# A nanobody against a ParE-like toxin, mutation by mutation

The target was a type II bacterial toxin-antitoxin system ParE-like toxin domain-containing protein.

Target sequence: MIWAPVVTPLFHRRKKKASRSLQEAIDAAVRMILADPLIGTPKVGVLKGVRVFKFTHQELEYLVAYRLEIQKRLIRLLAVGPHENFYRDLQRRTTAG

Starting nanobody, numbered sequentially along the chain: QVQLQESGGGLVQPGGSLRLSCTASESPYIIISLGWYRQISGKERELVARIIIEYDVPDYSDSVKGRFTITRDNTKNTVYLQMNSLKRGDTAVYYCNALVSNDEEVLDIWGQGTQVTVSS

Co-folded model of the target and the binder:
């Protein structure tokens, strides 16, 4: 049984702004997460509960951050982007407010 | 809110076929998945089949794999469930379900339900 991915409007818009080839790479990465929700590396500290999956596209590393919501069997896709500044931007979103 | 328009269902003999359809209205919510659950009398509602919309990935319960096929018509935001080789154990109320999200919440949206009866 596959877990449902939650695609937030922001995640969706950022994917759609990417080149077509990067969009396809992001989709392939998400399909790997759907097939194995535990594939991403679990994080600690302020990002506890977040998993990060790394993939390479055109010699650059990209990350997908997500959470597992076990009760509802959901994969919440939090962010996607190049490795540079990824964690800073992710942490800023969680503390902005 | 997302609204669901269902059609199909009815009475069929064992080994027969039926096709269900469900159309989701446009809304500010993102539709994560669209498909069907069913409720067999005396049991809890269970997944039958759904499509993960963004990635076009079907998800079937083991009890229907190989007999049921879910497909999607992107131009109408509609999904179809082709039910072949129907068995008496498939008798149930079939509910269209949309799993939807916005920035703050994830919700299940349910249709009114459609009776499917497999009887000789």
């Amino acid at each position: 049984m596959i877990w449902a991915p939650v695609v937030t409007p922001l995640f969706h818009r950022r994917k759609k702004k990417a080149s077509r080839s990067l969009q396809e790479a992001i989709d392939a990465a998400v399909r790997m997460i759907l097939a194995d929700p535990l594939i991403g590396t679990p994080k600690v500290g302020v990002l506890k509960g977040v998993r990060v999956f790394k993939f390479t596209h055109q010699e650059l590393e990209y990350l997908v951050a997500y959470r597992l919501e076990i009760q509802k069997r959901l994969i919440r896709l939090l962010a996607v982007g190049p490795h540079e500044n990824f964690y800073r931007d992710l942490q800023r979103r969680t503390t902005a407010g | 809110q997302v609204q669901l328009q269902e059609s199909g269902g009815g009475l069929v003999q064992p080994g027969g076929s039926l096709r269900l359809s469900c159309t989701a209205s446009e809304s500010p919510y993102i539709i994560i998945s669209l498909g069907w659950y069913r409720q067999i009398s005396g049991k809890e509602r269970e997944l039958v089949a759904r499509i993960i919309i963004e990635y076009d990935v079907p998800d079937y319960s083991d009890s229907v794999k190989g007999r049921f096929t879910i497909t999607r018509d992107n131009t109408k935001n509609t999904v179809y469930l082709q039910m072949n080789s129907l068995k008496r154990g498939d008798t149930a109320v079939y509910y269209c379900n949309a799993l939807v999200s916005n920035d703050e919440e994830v919700l299940d949206i349910w249709g009114q339900g459609t009776q499917v009866t497999v009887s000789s």

All structures here were modeled, so every effect on binding is a prediction rather than a measurement.

## 1. S101→P

The binder's S101, in CDR3, hydrogen-bonded to the backbone of target V7. With proline there, the variant underperformed the starting sequence in silico. It had no reliable docked position, possibly because proline lacks the hydroxyl for that bond and also constrains the loop.

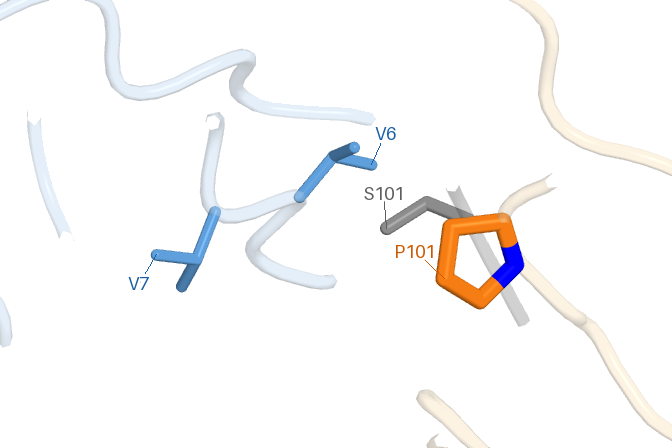
S101→P near target V6 and V7, with the old side chain gray, the new one orange and target residues blue. These views use one predicted model apiece and draw its polar contacts as dashes; the text goes by what most predictions agree on, which may be fewer bonds.

## 2. R50→V/V57→P

In CDR2, R50 hydrogen-bonded to the backbone of target I2, and V57 rested against the same residue. Replacing both made the variant underperform badly in silico, and its placement was uncertain. Valine cannot reproduce arginine's bond, and proline may have distorted the loop, but their effects could not be separated.

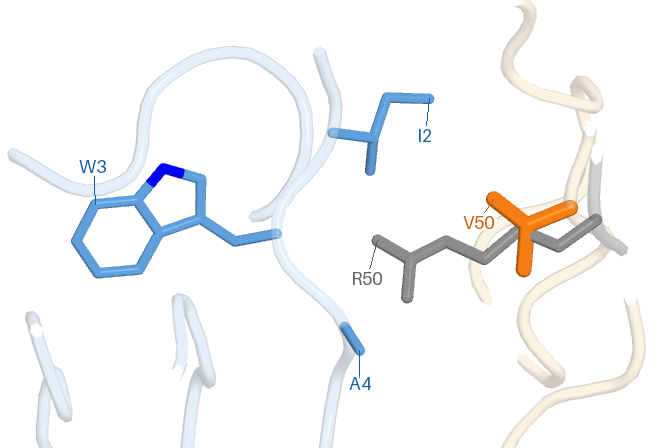
R50→V, overlaid on the parent's pose, beside target I2, W3 and A4.

## 3. E54→S/Y55→H

The binder's E54 touched target V7 and formed a salt bridge with K15. Its neighbor Y55 lay against target P5, V7, D27 and V30, with a backbone hydrogen bond to R31. The double mutation underperformed in silico and gave no trustworthy binding geometry. Losing the charge pair, shrinking the aromatic ring, or both could account for this.

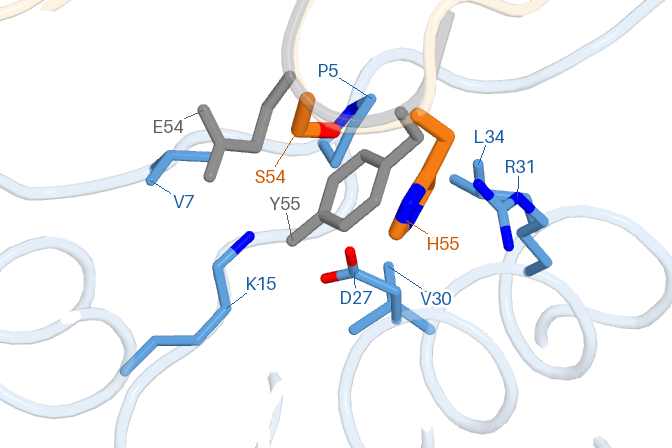
E54→S/Y55→H, overlaid on the parent's pose, with target P5, V7, K15, D27, V30 and R31.

## 4. S101→A

Alanine removed the hydroxyl through which binder S101 bonded to the target's V7 backbone. This variant underperformed in silico and could not be placed with confidence. Since alanine constrains a loop much less than proline, the missing hydroxyl is a plausible common cause.

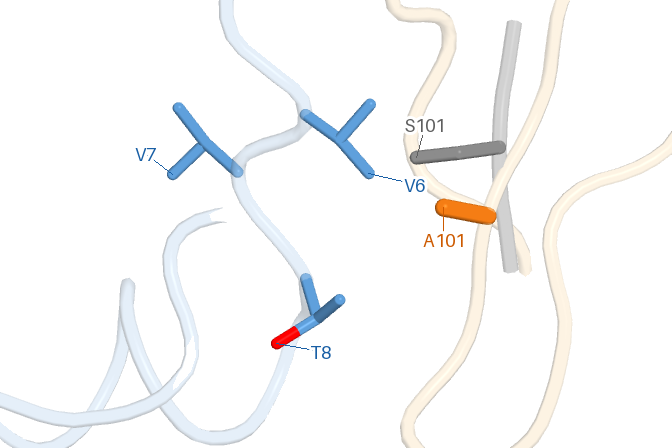
S101→A beside target V6, V7 and T8.

## 5. I52→W/L99→R

I52 in CDR2 sat against target P5, while L99 in CDR3 only grazed target A4 and L74. In silico, the variant underperformed the parent sequence by a wide margin, with no dependable pose. Tryptophan may have been too bulky, or arginine's charge poorly suited to nonpolar neighbors.

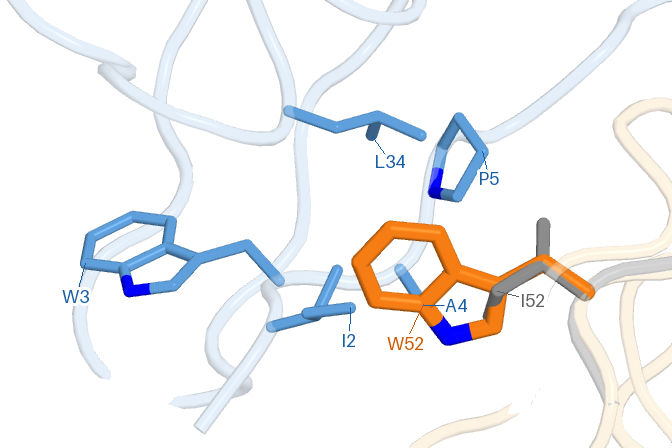
I52→W, overlaid on the parent's pose, among target I2, W3, A4, P5 and L34.

## 6. D56→Y

D56 in CDR2 had no consistent contact with the target. The tyrosine variant outperformed the starting sequence in silico and became the parent sequence.

Y56 made no consistent contact either, and the model lost the contacts of binder I30 with target P9 and of binder Y55 and S101 with target V7. The contacts therefore did not explain the gain.

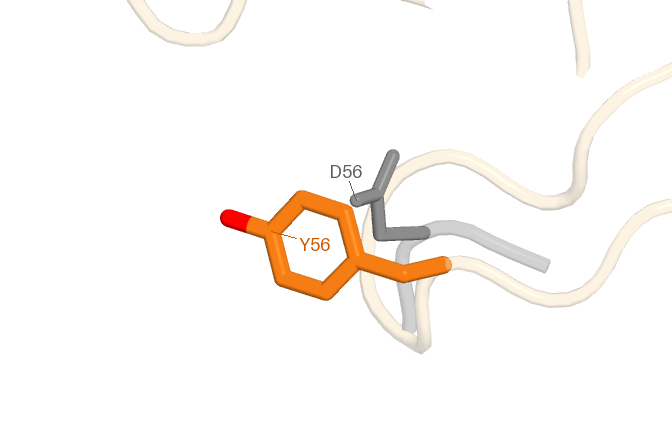
D56→Y, with no target residue close enough to be drawn.

## 7. Y55→F/P58→T

Binder Y55 now touched target P5, D27 and V30 and retained its backbone bond to R31, while binder P58 only brushed target I2. The variant outperformed the parent sequence in silico, and both mutations were carried forward.

F55 kept tyrosine's contacts and added target V7 and L77, whereas T58 had no regular partner. Elsewhere, binder I30 regained target P9, and binder D59 lost its hydrogen bond to the target's I2 backbone. Binder E54 touched target V7, hydrogen-bonded to H12 and no longer sat near the like-charged D27. A ring without a hydroxyl probably suits this largely nonpolar patch, although removing proline may also have let CDR2 settle differently.

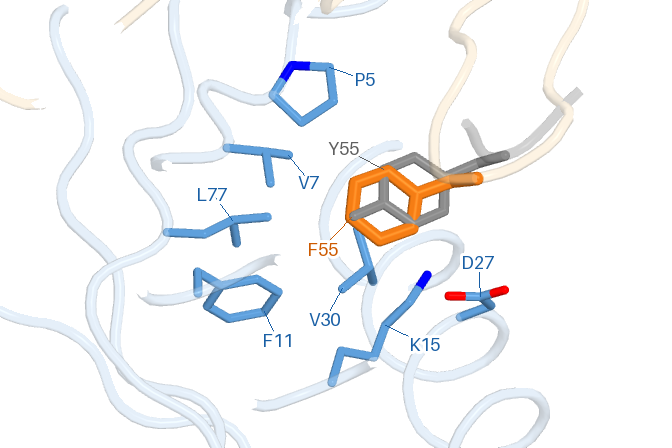
Y55→F among target P5, V7, F11, K15, D27, V30 and L77.

## 8. D59→V

D59 in CDR2 lay against M1 and I2 at the target's amino terminus. Valine there underperformed severely in silico, leaving the docking uncertain. Nonpolar neighbors do not guarantee that a nonpolar replacement will help: aspartate's charge or shape may have mattered near the end of the target chain.

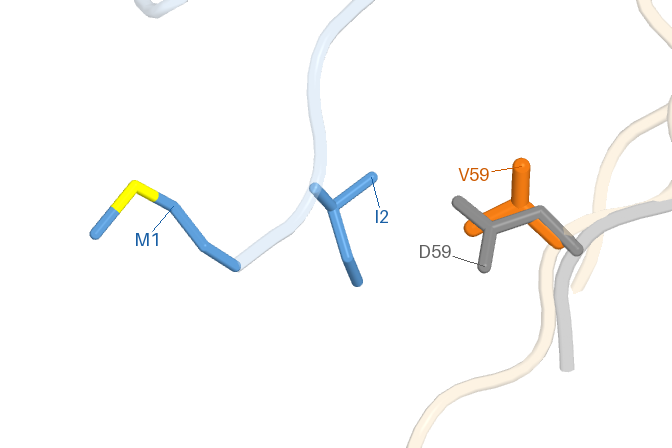
D59→V beside target M1 and I2.

## 9. F55→D

The binder's F55 contacted target P5, V7, D27, V30 and L77, with a backbone bond to R31. The aspartate variant greatly underperformed in silico, and no convincing complex emerged. A short, charged side chain would likely leave the nonpolar patch uncovered and could repel target D27.

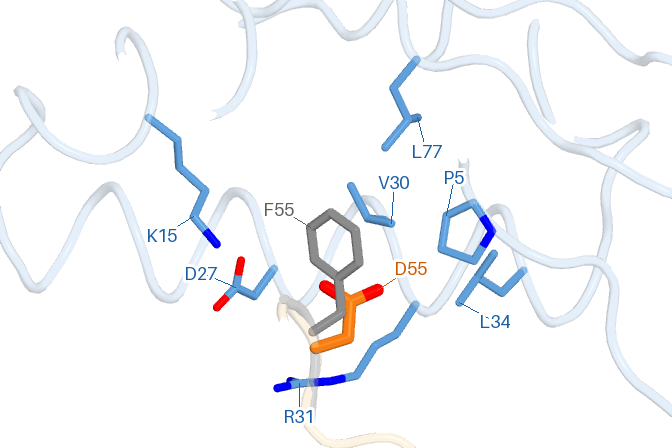
F55→D, overlaid on the parent's pose, with target P5, K15, D27, V30, R31 and L77.

## 10. R50→Y/D103→N

Binder R50 bonded to the target's I2 backbone, and D103 in CDR3 skimmed target T8, P9 and L10. Together, the mutations underperformed heavily in silico.

Y50 leaned on target I2 without the hydrogen bond, and N103 lightly touched target V7 and R76. Binder F55 gained target F11, but binder I30, I32 and L47 lost target P9, V6 and M1, respectively. Losing arginine's bond may have shifted the interface, though a contribution from N103 could not be excluded.

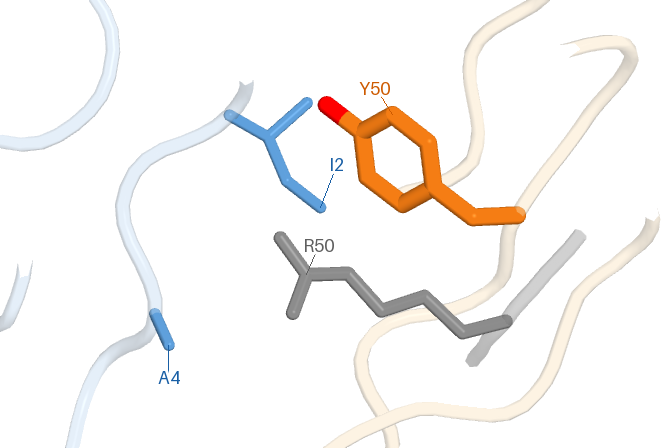
R50→Y beside target I2 and A4.

## 11. R50→I/S101→F

In the parent sequence's model, binder R50 and S101 hydrogen-bonded to the backbone at target I2 and V7, respectively. The variant underperformed sharply in silico and lacked a well-defined pose. Neither new side chain can form such bonds, which suggests that two anchors were removed at once.

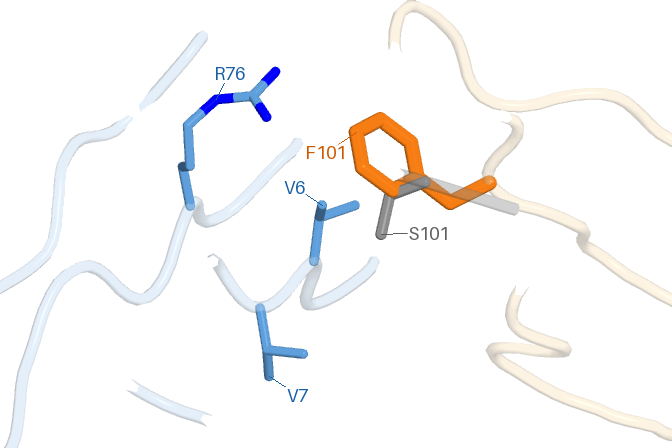
S101→F near target V6, V7 and R76.

## 12. E54→L

Binder E54 touched target V7 and K15, hydrogen-bonded to H12, and held K15 through both a salt bridge and a backbone hydrogen bond. Leucine underperformed glutamate in silico.

L54 preserved the contact with target V7 and the backbone bond, and binder F55 gained target F11. The salt bridge, the packing against target K15 and the bond to H12 were gone, suggesting that nonpolar contact could not replace the carboxylate's interactions.

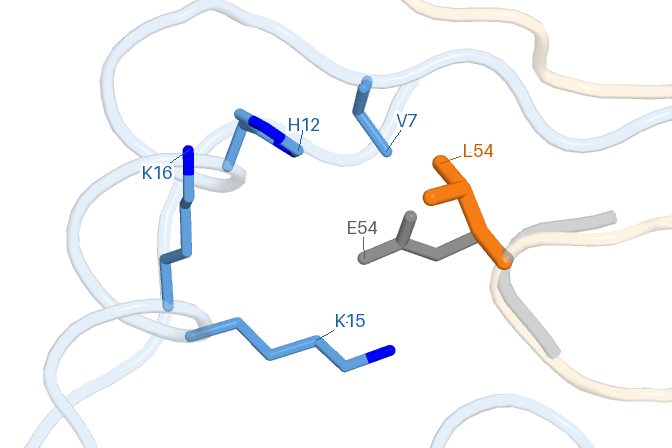
E54→L with target V7, H12, K15 and K16.

## 13. I30→M/D59→F

I30 in CDR1 rested on target P9, and binder D59 on target M1 and I2. In silico this pair underperformed markedly, with no reliable arrangement of the two proteins. The earlier valine result cast suspicion on the loss of D59, but methionine was never tested alone.

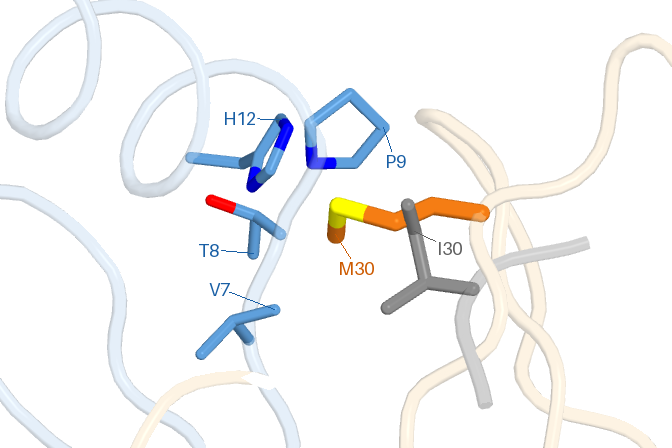
I30→M near target V7, T8, P9 and H12.

## 14. I52→D

Binder I52 made a nonpolar contact with target P5. Changing it to aspartate produced a variant that underperformed by a large margin in silico and could not be confidently docked. Burying a carboxylate against proline would probably cost hydration without supplying a polar partner.

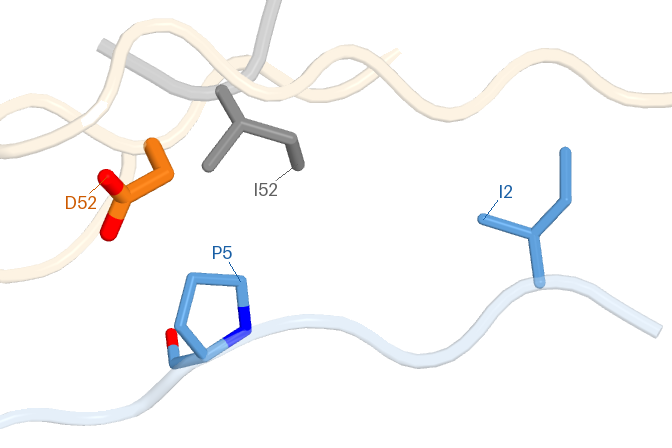
I52→D beside target I2 and P5.

## 15. I30→R/V57→I

Binder I30 touched target P9, while binder V57 by now lay against target R31. The variant outperformed the parent sequence in silico and replaced it.

R30 traded the P9 contact for a hydrogen bond to target H12, and I57 stayed against target R31. Binder L47 moved from target M1 to I2, and binder R50 shifted its bond from the target's I2 backbone to that of W3. Binder F55 gained target F11, while binder I32 lost target V6. The new hydrogen bond or isoleucine's extra bulk may have helped, but neither mutation was isolated.

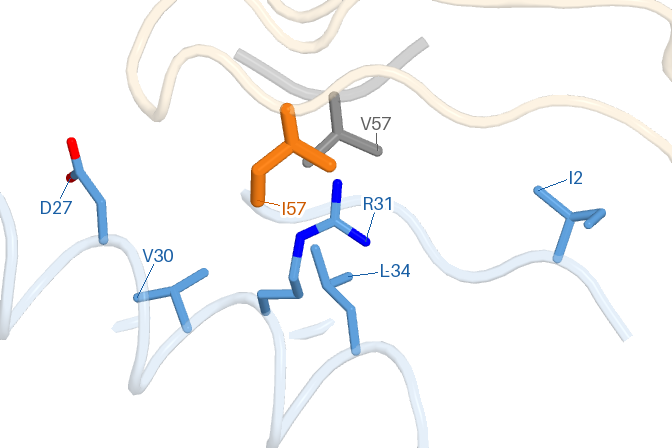
V57→I among target I2, D27, V30, R31 and L34.

## 16. F55→N

The binder's F55 was now surrounded by target P5, V7, F11, D27, V30 and L77. With asparagine, the design underperformed drastically in silico and had no credible pose. Because asparagine is neutral, this suggested that aspartate's earlier problem went beyond charge: both lack the large nonpolar ring.

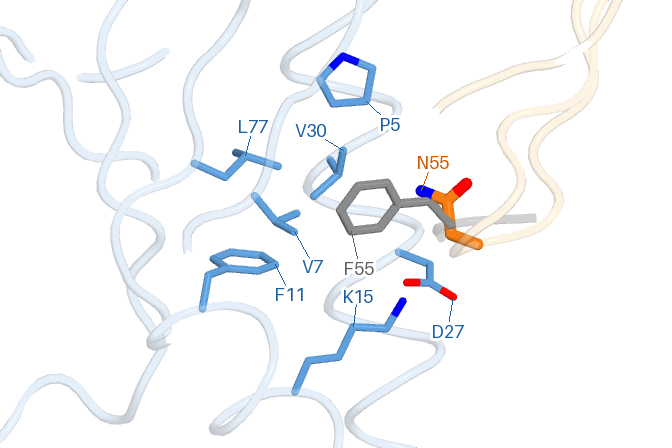
F55→N, overlaid on the parent's pose, with target P5, V7, F11, D27, V30 and L77.

## 17. R50→T/F55→L

Binder R50 bonded to the backbone of target W3, and binder F55 covered the patch around target V7, F11 and V30. The variant underperformed substantially in silico, and its position was unresolved. Threonine was probably too short to make arginine's bond, and leucine may have covered the patch less fully. Either change could have driven the loss.

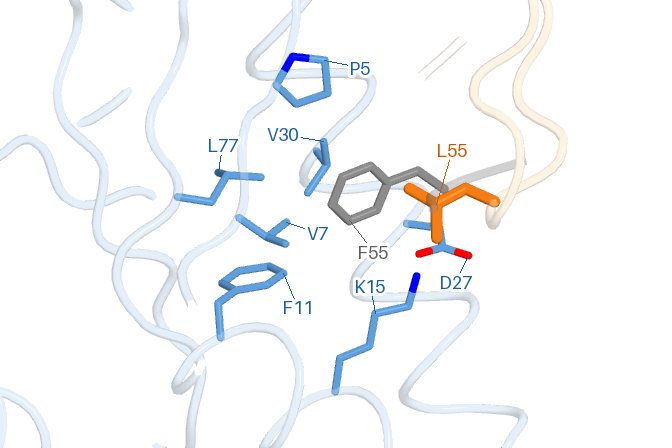
F55→L, overlaid on the parent's pose, with target P5, V7, F11, D27, V30 and L77.

## 18. I32→M

I32 in CDR1 touched target P5. The methionine variant performed about level with the parent sequence in silico and was not kept. M32 contacted target V6 and V7 instead, while binder R30 and L99 gained packing against target H12 and L74, respectively. One set of contacts seems to have been exchanged for another of similar value.

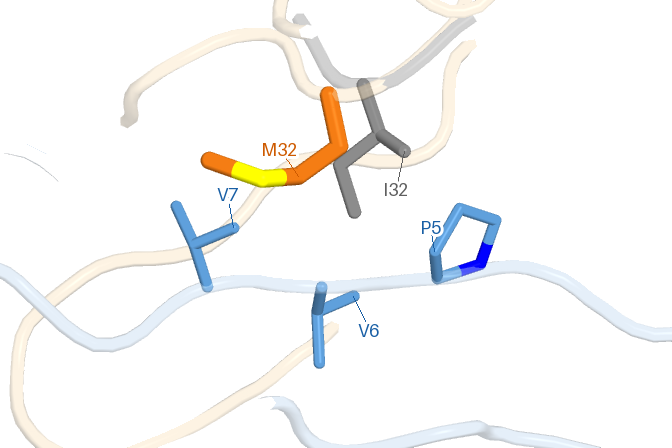
I32→M beside target P5, V6 and V7.

## 19. L99→V/V106→Y

In CDR3, L99 grazed target A4 and V106 sat against target L74. This variant underperformed the parent sequence by a long way in silico.

V99 made only glancing contact with target A4 and V6. Y106 lay against target V6 and R76 instead of L74, and binder I32 lost target P5. The larger ring may have displaced nearby packing, although shortening L99 could also have contributed.

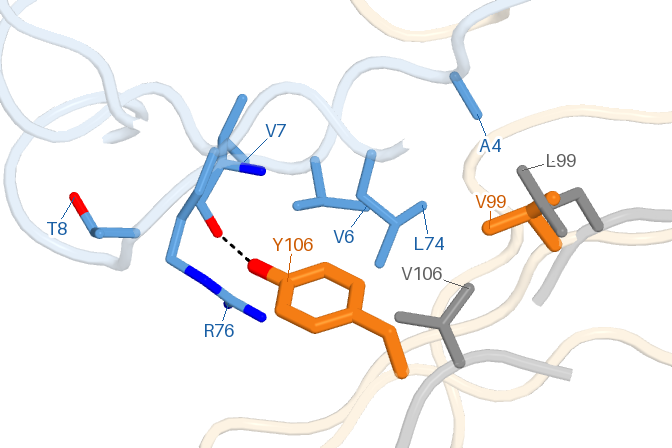
L99→V/V106→Y with target A4, V6, V7, T8, L74 and R76.

## The final design and what the target favors

The best design was variant 15, which carried I30→R/Y55→F/D56→Y/V57→I/P58→T. It far outperformed the starting sequence in silico, and its interface was predicted with confidence.

Final sequence: QVQLQESGGGLVQPGGSLRLSCTASESPYRIISLGWYRQISGKERELVARIIIEFYITDYSDSVKGRFTITRDNTKNTVYLQMNSLKRGDTAVYYCNALVSNDEEVLDIWGQGTQVTVSS

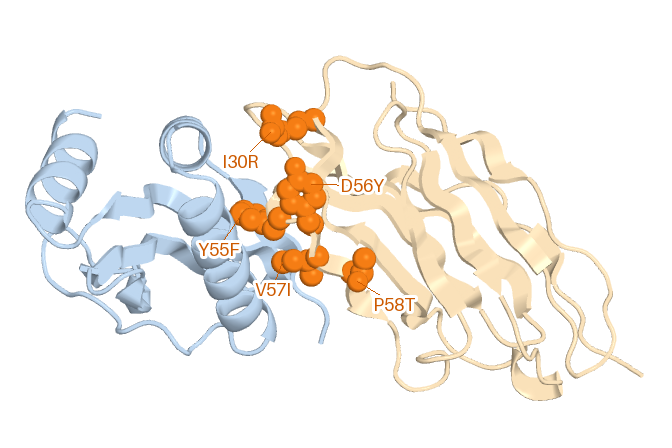
The final complex, with the target pale blue, the binder pale orange and side chains that differ from the start as orange spheres.

The predictions favored an interface built around CDR2. At its center was phenylalanine at binder position 55, against target P5, V7, F11, D27, V30 and L77. Aliphatic binder residues supplied further packing: I32 and I52 on target P5, L47 on target I2, I57 on target R31 and V106 on target L74. Position 32 also tolerated methionine.

The favored polar side chains were glutamate at 54, paired with target K15, and arginine at 50, reaching the target's backbone at W3. Binder R30 added a bond to target H12, though its benefit was seen only together with I57. Binder Y56 helped for reasons the contacts did not reveal, and T58 was never separated from F55.

The predictions argued against small polar residues at binder position 55, aspartate at 52, leucine at 54, nonpolar replacements for D59 and removal of the S101 hydroxyl. Replacing R50 or placing bulky aromatics at 52 or 106 also looked unfavorable, although that evidence came entirely from double mutations.